# Side-chain swaps in a minibinder against an RNA 2',3'-cyclic phosphodiesterase

A leucine flanked by two arginines, where a helix runs out into a loop, marked the site studied here. The target was an RNA 2',3'-cyclic phosphodiesterase from unclassified Bacillota, possibly a single domain of the protein, and the binder was an 80-residue helical minibinder. All structures and binding outcomes were computed, and none was measured experimentally.

Target sequence: MRAFYGIVFDHETKNMISTIQNEVKQVTSRGKFVPMENFHITLKFLGDIDSNEFDDYCDLLDRAVGGFNPFKISTQGIGEFTKANKSMPYIGIKESKALIAMNKNIQQMVNRSYLTRFENFTPHITLARQAEMKEKASLIEMKNFNIEVSKIALFESKNENNKLIYTERAIIRLV

Starting binder: LKENPNEIPSEDSPNYKEMRAELLRRFNEAVAKGATEDQLIEVYLKFEDEYGKKYPLLKKFFPLLKKFYLRLLKEWRASQ

In silico complex, binder last:
Amino acid sequence: MRAFYGIVFDHETKNMISTIQNEVKQVTSRGKFVPMENFHITLKFLGDIDSNEFDDYCDLLDRAVGGFNPFKISTQGIGEFTKANKSMPYIGIKESKALIAMNKNIQQMVNRSYLTRFENFTPHITLARQAEMKEKASLIEMKNFNIEVSKIALFESKNENNKLIYTERAIIRLV
Amino acid sequence: LKENPNEIPSEDSPNYKEMRAELLRRFNEAVAKGATEDQLIEVYLKFEDEYGKKYPLLKKFFPLLKKFYLRLLKEWRASQ
């Protein structure tokens, strides 16, 4: 199964992100827009994992994040990544010591258990993929807002009928 | 090491046994030098990079070598 660890947003936060995504749509000629239900922040991509390892990956997540109380992060405008001459517009996240520490714990535990390397961590909320932009996304003004980080999930990623479906297979709630 | 496109990876393969022996030698050398857990993980990753570059067809053995090395790490953690 294809899987990743990620931050789960509540419905209100997803609605706020969707409003910003609508402004990005106005300056996008083509693109694959992320459905509202799929908005998240990826903490660690796991790739293809064996279903027999599912419980182990849940235990790793719990140990990596279980020492954290809920905390707030802040958005930081709109940016773009470039891949294969296409754009991936996103909402940026202001630097957060708690988020950096959480990501470091997650990566360290996964790397030690599965012999993988650390990857650079640039937290963001993807709005679209393979986009052709009429204007730079950074020219869109957005009102920044806070997001409470309190739910972390192991997500399963599936393609069903040309739809990308994310399923929260396990949830760790910070307390 | 002799690359064979048709070789099916198994623990009985001479290629596996030779790579396992070298990986064990590197592990033991690092432990003797007081390596940290992260340094022991780097021993494996450097081995995988080196052998994957030099012997691309032997990458099919890497899942077996990871399983072996994770067992070494588990035993080493228990001894700390």

Below, residues numbered above 100 belong to the target and all others to the binder. In the starting model, target Leu115 lay against Ile41 and Tyr44 of binder helix 2 and Lys66, Tyr69 and Leu70 of helix 3. Binder Asp38 formed a salt bridge with target Arg112, and Asp49 with Arg117. Each round was built on, and compared with, the best design so far.

## Round 1: E37M+L73A

Binder Glu37, in helix 2, rested against target Arg112, while Leu73, in helix 3, grazed Leu115. Swapping them for methionine and alanine was predicted to impair binding, and the starting design was kept. The variant could not be placed reliably on the target. Losing an acid near the arginine or bulk near the leucine might have been responsible.

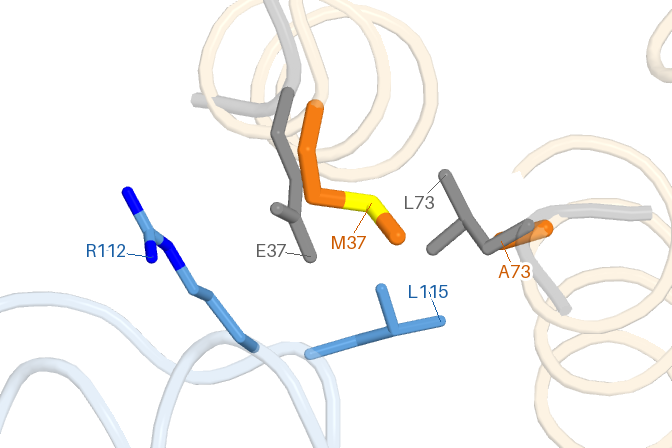
E37M+L73A beside target Arg112 and Leu115, with old side chains in gray, new ones in orange and target residues in blue. Only one of the repeated predictions is pictured each time, with dashes for its possible hydrogen bonds; the text counts only contacts that most of the models share.

## Round 2: L45F

Leu45, in helix 2, lay against target Arg117 and shared a backbone hydrogen bond with it. Phenylalanine here was expected to enhance affinity, and the swap was carried forward. Phe45 lacked the hydrogen bond but spanned Leu115, Thr116 and Arg117, while binder Leu70 gained contact with Tyr114. The broad ring probably covered more of the loop than leucine could.

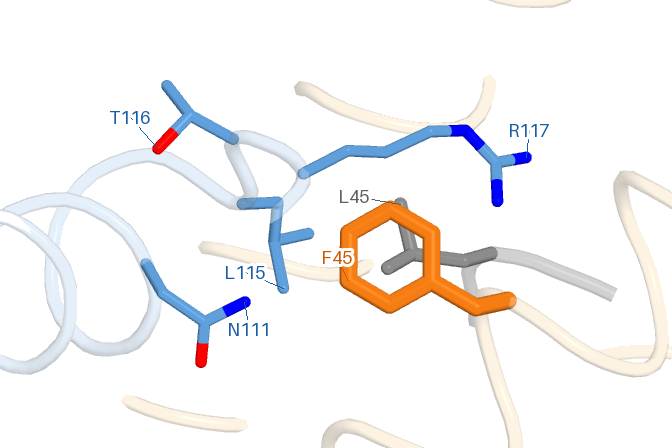
L45F with target Leu115, Thr116 and Arg117.

## Round 3: F27H+D38W

Phe27, in helix 1, had no steady target contact, whereas Asp38, in helix 2, held its salt bridge with Arg112. The predicted effect of histidine and tryptophan at these positions was to impair binding, so neither was retained. Trp38 settled against Gln108 and Asn111, and His27 stayed off the target. Glu37 took over the salt bridge, but Ile41 lost Arg112 and binder Arg77 came close to that like charge. This rearrangement may have been costly, as may a polar ring at position 27.

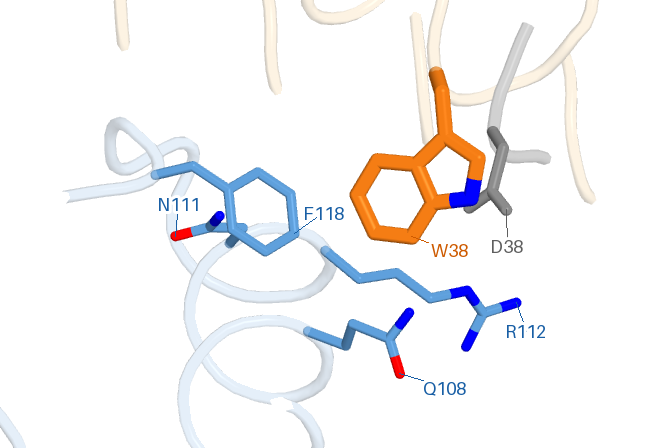
D38W with target Gln108, Asn111, Arg112 and Phe118.

## Round 4: I41T

Ile41, in helix 2, touched both Arg112 and Leu115. Threonine in its place was expected to reduce affinity and was set aside. Thr41 kept Leu115 and exchanged Arg112 for Asn111, but formed no hydrogen bond. The smaller side chain presumably gave up nonpolar surface without finding a partner for its hydroxyl.

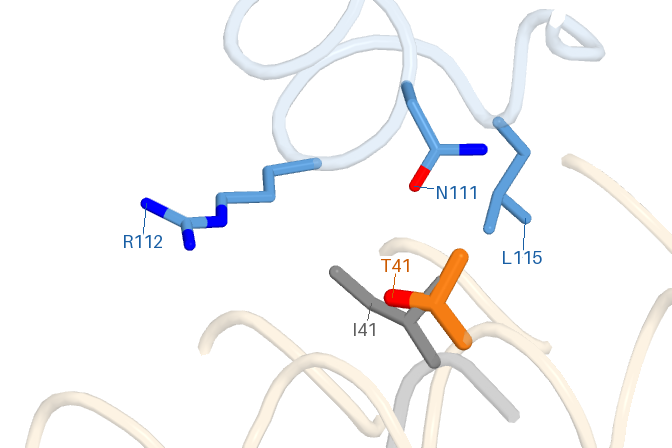
I41T with target Asn111, Arg112 and Leu115.

## Round 5: E37W+I41T

The threonine swap was repeated, now with tryptophan replacing Glu37, which only brushed Arg112 in the best design so far. Together they were predicted to improve binding, and both were adopted. Trp37 lay against Arg112, and both new residues hydrogen-bonded to Asn111. Thr41 touched Leu115 and Phe118, and Asp38 also reached Phe118, although Lys66 and Arg77 lost hydrogen bonds to the target backbone. Since I41T alone had fared worse, the tryptophan seemed to support a pose in which the hydroxyl was satisfied.

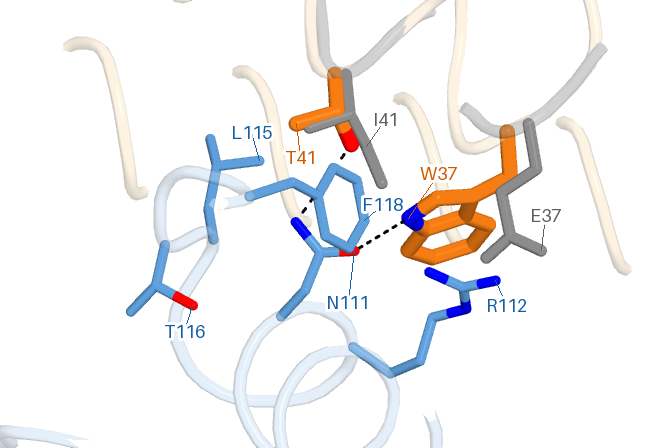
E37W+I41T with target Asn111, Arg112, Leu115 and Phe118, the old binder laid onto the new pose.

## Round 6: W37E+F61L

Trp37, which contacted Asn111 and Arg112, was returned to glutamate, and Phe61, a helix 3 residue off the interface, became leucine. A large reduction in affinity was expected, and the pair was dropped. Glu37 scarcely reached Arg112, Thr41 lost its Asn111 hydrogen bond, and both Asp38 and Thr41 left Phe118. The backbone hydrogen bonds of Lys66 and Arg77 returned. This suggested a slide back toward the earlier pose, though Leu61 may also have contributed.

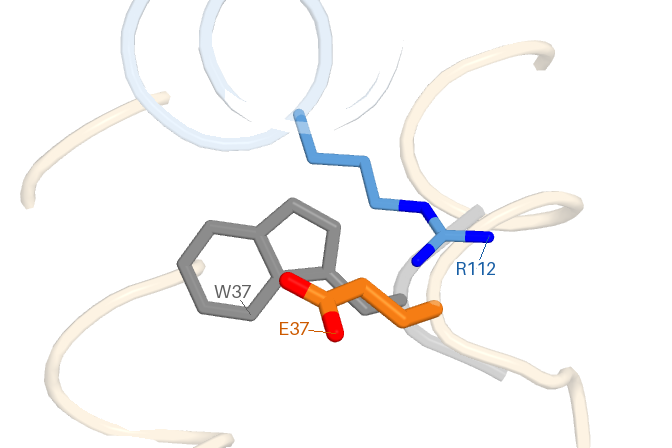
W37E beside target Arg112, the old binder laid onto the new pose.

## Round 7: E42N+D49E+L70K

In helix 2, Glu42 skimmed Phe118 and Asp49 paired with Arg117; in helix 3, Leu70 touched Leu115. The three swaps were predicted to impair binding severely and were discarded. No dependable pose emerged. Placing a charged lysine against the target's leucine was a plausible cause, but it was not tested alone.

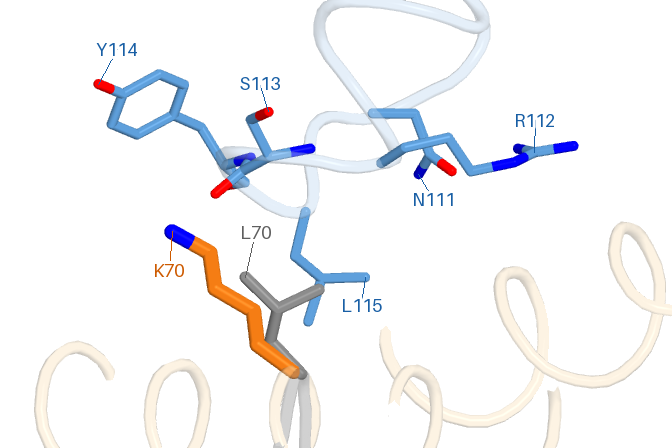
L70K near target Tyr114 and Leu115, the variant laid onto the earlier design's pose.

## Round 8: F27Y+W37E+T41K

This round changed the noncontacting Phe27 along with Trp37 and Thr41, which both hydrogen-bonded to Asn111 and between them touched Arg112, Leu115 and Phe118. The combination was expected to reduce affinity sharply and was not kept. Its placement on the target was uncertain. Both hydrogen-bonding side chains were gone, and a long, charged lysine may have fitted poorly between the target's leucine and phenylalanine.

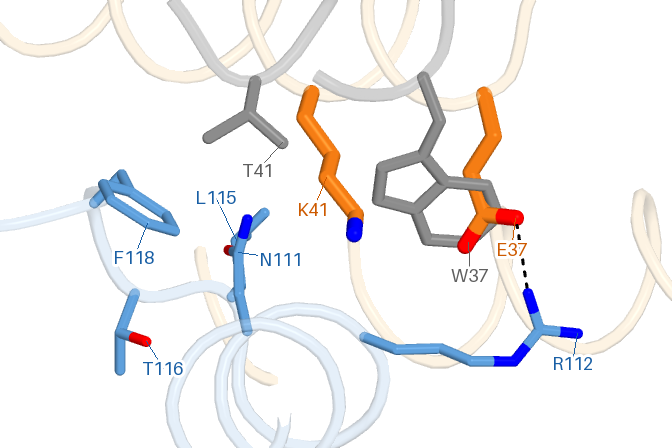
W37E+T41K with target Asn111, Arg112, Leu115 and Phe118.

## Round 9: E18P+W37E+Q39E

Glu18 in helix 1 and Gln39 in helix 2 made no lasting target contact, while Trp37 engaged Asn111 and Arg112. Here the prediction was for greatly impaired binding, leaving the best design so far unchanged. The complex could not be modelled with confidence. Besides the loss of the tryptophan's contacts, proline could have disrupted helix 1.

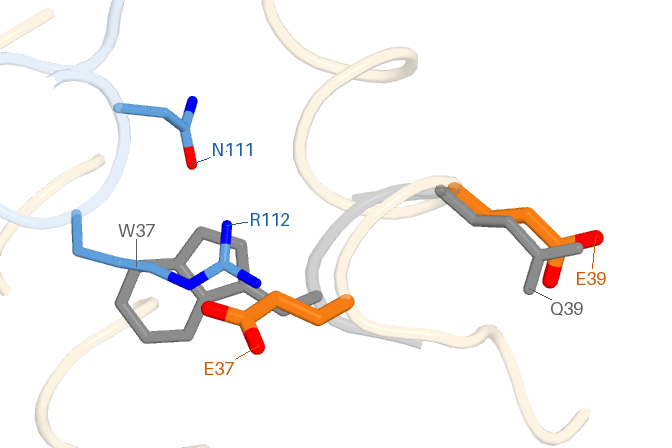
W37E+Q39E near target Asn111 and Arg112, the variant laid onto the earlier design's pose.

## Round 10: E48M+D49E+R77Q

Glu48 and Asp49, in helix 2, both formed salt bridges with Arg117, and Arg77, in helix 3, sat near the similarly charged Arg112. Swapping all three was expected to reduce affinity considerably, and none was carried forward. The binder found no well-defined position. Removing one acid and lengthening the other may have outweighed any relief of repulsion at position 77.

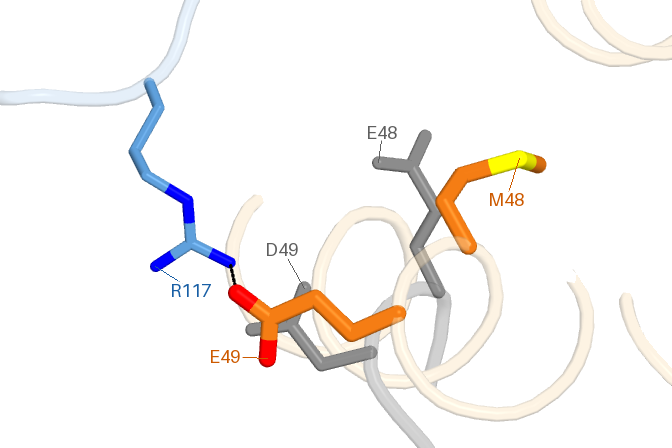
E48M+D49E beside target Arg117.

## Round 11: Y69Q+L70F

Tyr69 and Leu70, neighbors in helix 3, both pressed against Leu115. With glutamine and phenylalanine there, binding was predicted to be heavily impaired, and the original residues stayed. The model offered no trustworthy arrangement. Glutamine would remove an aromatic wall beside the target's leucine, and phenylalanine might crowd it.

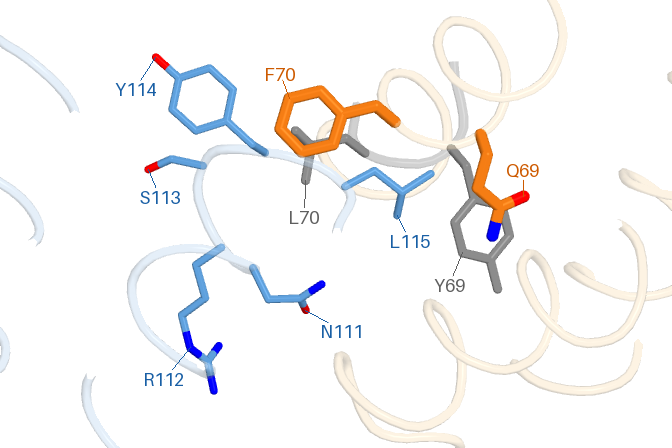
Y69Q+L70F near target Tyr114 and Leu115.

## Round 12: D38W

Asp38, which paired with Arg112 and now also touched Phe118, was swapped for tryptophan on its own. This was expected to reduce affinity, so the aspartate remained. Trp38 covered Gln107, Asn111 and Phe118, and Trp37 added contacts with Gln108 and Asn111, while Thr41 lost Phe118. Arg112, however, had lost its salt bridge and now touched binder Arg77. The extra surface apparently did not compensate for the missing charge partner.

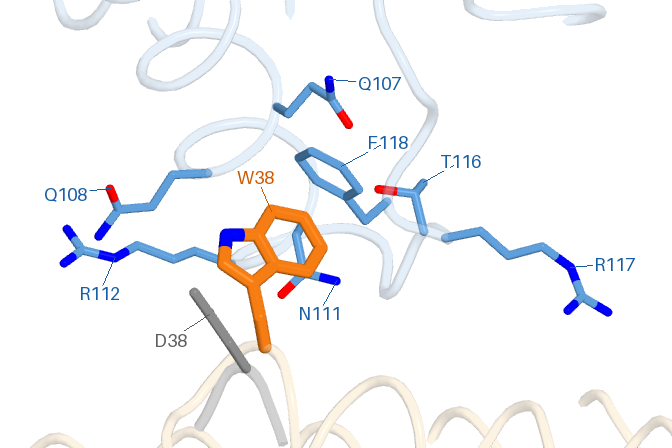
D38W with target Gln107, Asn111, Arg112 and Phe118.

## Round 13: K66I

Lys66, in helix 3, lay alongside Leu115. Isoleucine at this position was predicted to impair binding substantially and was not adopted. Ile66 still touched Leu115, and no other contact changed, so the contacts did not explain the result.

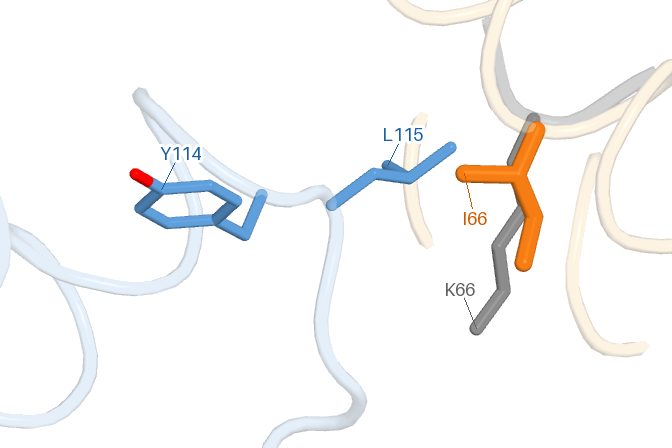
K66I with target Tyr114 and Leu115.

## Round 14: F45G+E48S

Phe45 covered the loop from Leu115 to Arg117, and Glu48 paired with Arg117. A steep reduction in affinity was expected with glycine and serine in their places, and both were rejected. No convincing pose was obtained. The swaps removed a ring and a charge facing the same loop, and glycine may also have loosened helix 2.

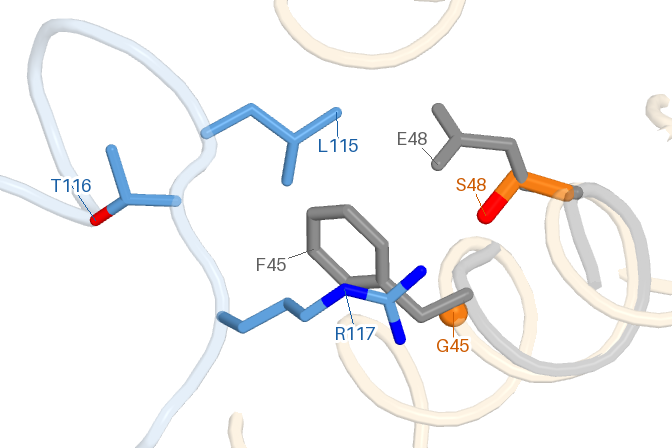
F45G+E48S with target Leu115, Thr116 and Arg117, the variant laid onto the earlier design's pose.

## Round 15: F45M+E48N+L73I

The same loop-facing Phe45 and Glu48 became methionine and asparagine, and Leu73, at the fringe of Leu115, became isoleucine. These swaps were predicted to impair binding strongly and went no further. Met45 touched Leu115 and Arg117, with a backbone hydrogen bond to the latter, but missed Thr116. Asn48 made no steady contact, and Ile73 remained marginal. Asp38 and Lys66 gained hydrogen bonds, but Trp37 and Thr41 lost theirs to Asn111, and Asp38 left Phe118. A looser hold on the loop may have shifted the whole interface.

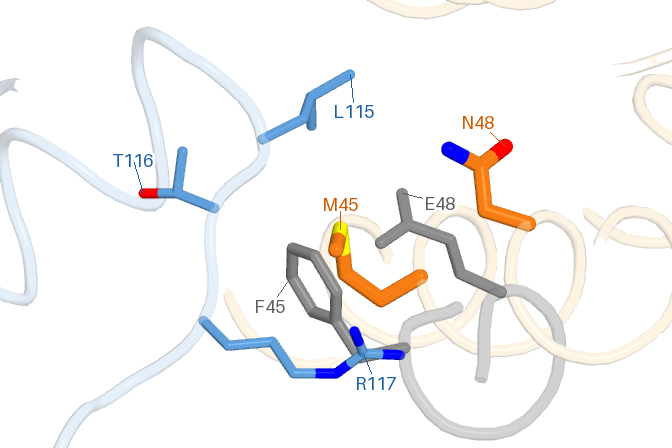
F45M+E48N with target Leu115, Thr116 and Arg117.

## Round 16: W37E+D38W+L73E

Trp37 contacted Asn111 and Arg112, Asp38 contacted Arg112 and Phe118, and Leu73 lightly touched Leu115. Changing them to glutamate, tryptophan and glutamate was expected to enhance affinity, and all three were kept. Trp38 covered Gln107, Asn111 and Phe118, with Thr41 losing Phe118. Glu37 formed a salt bridge with Arg112 and a hydrogen bond with Gln108. Glu73 just reached Arg112, which Arg77 also touched.

Unlike in round 12, Arg112 had an acidic partner, which probably let the tryptophan's contacts pay off. That could not be the whole explanation, because round 3 also had Glu37 and Trp38. That variant differed at positions 27, 41 and 73, and its tryptophan had missed Phe118.

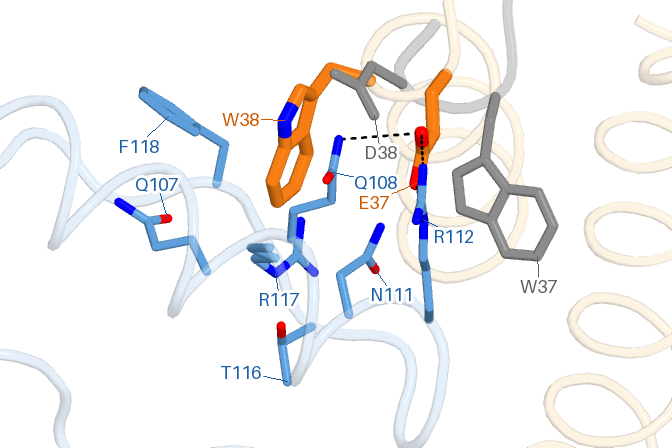
W37E+D38W with target Gln107, Gln108, Asn111, Arg112 and Phe118.

## Round 17: L70S+R77Q

In helix 3, Leu70 touched Leu115, and Arg77 lay against Arg112 despite their like charges. Serine and glutamine were predicted to impair binding markedly, so the best design so far stood. Ser70 lost steady contact with the target, whereas Gln77 still touched Arg112 and Thr41 regained Leu115. Lost nonpolar cover at position 70 was the likelier cause, though the swaps were not separated.

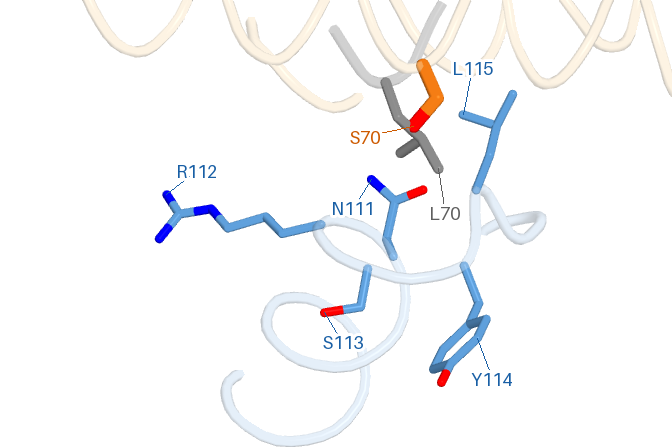
L70S near target Tyr114 and Leu115.

## Round 18: E37I+F45M+E48G

Glu37 engaged Gln108 and Arg112, Phe45 spanned the loop, and Glu48 paired with Arg117. Replacing them was expected to reduce affinity greatly, and the variant was abandoned. Its position on the target remained unresolved. Each arginine had lost an acidic partner and the loop had lost its aromatic cover, any of which could have mattered.

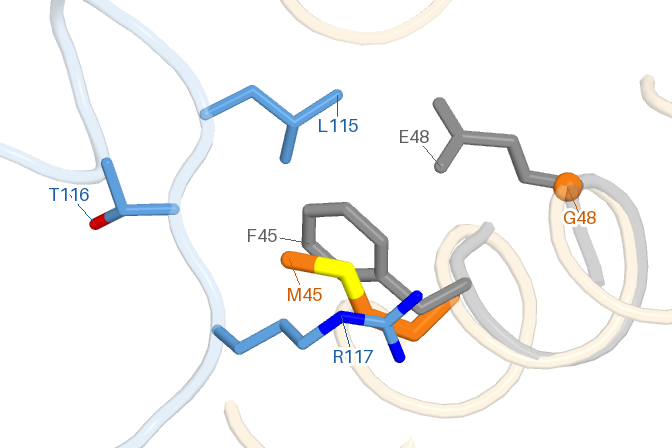
F45M+E48G with target Leu115, Thr116 and Arg117, the variant laid onto the earlier design's pose.

## The final design

The best design overall came from round 16 and differed from the start by D38W+I41T+L45F+L73E. It was predicted to bind far better than the starting design, and its interface was modelled with confidence.

Final binder: LKENPNEIPSEDSPNYKEMRAELLRRFNEAVAKGATEWQLTEVYFKFEDEYGKKYPLLKKFFPLLKKFYLRLEKEWRASQ

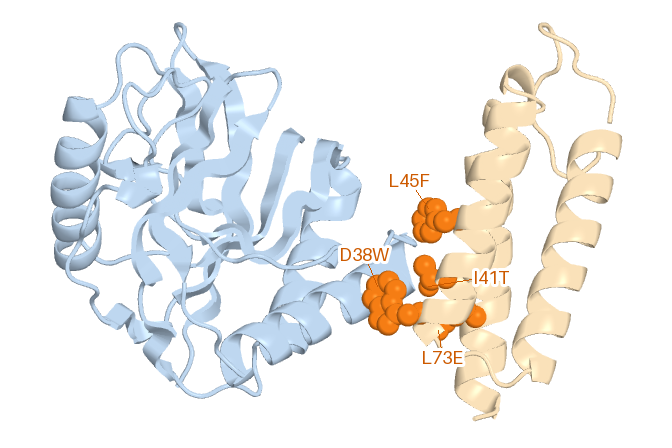
The whole final complex, with the target in pale blue, the binder in pale orange and side chains that differ from the start as orange spheres.

## What the predictions favored

At the target's loop, the predictions favored enclosing Leu115 with binder Tyr44, Phe45, Lys66, Tyr69 and Leu70. The clearest single gain came from an aromatic ring at position 45, although Tyr44 was never varied. They also favored keeping Glu48 and Asp49 opposite Arg117.

At the target's helix, the preferred arrangement combined an acid for Arg112, a tryptophan and a small hydrogen-bonding side chain for Asn111. In the final design these were Glu37, Trp38 reaching Phe118, and Thr41. The positions depended on one another, since D38W and I41T each reduced predicted affinity when made alone. The separate contribution of Glu73 was unknown.

The predictions argued against leaving Arg112 without an acidic partner and against isoleucine at position 66. Variants that shrank Phe45, removed the charge of Glu48 or replaced Leu70 all fared much worse, though always with other swaps present. Removing Arg77 to relieve its like-charge contact brought no predicted benefit in the combinations tried.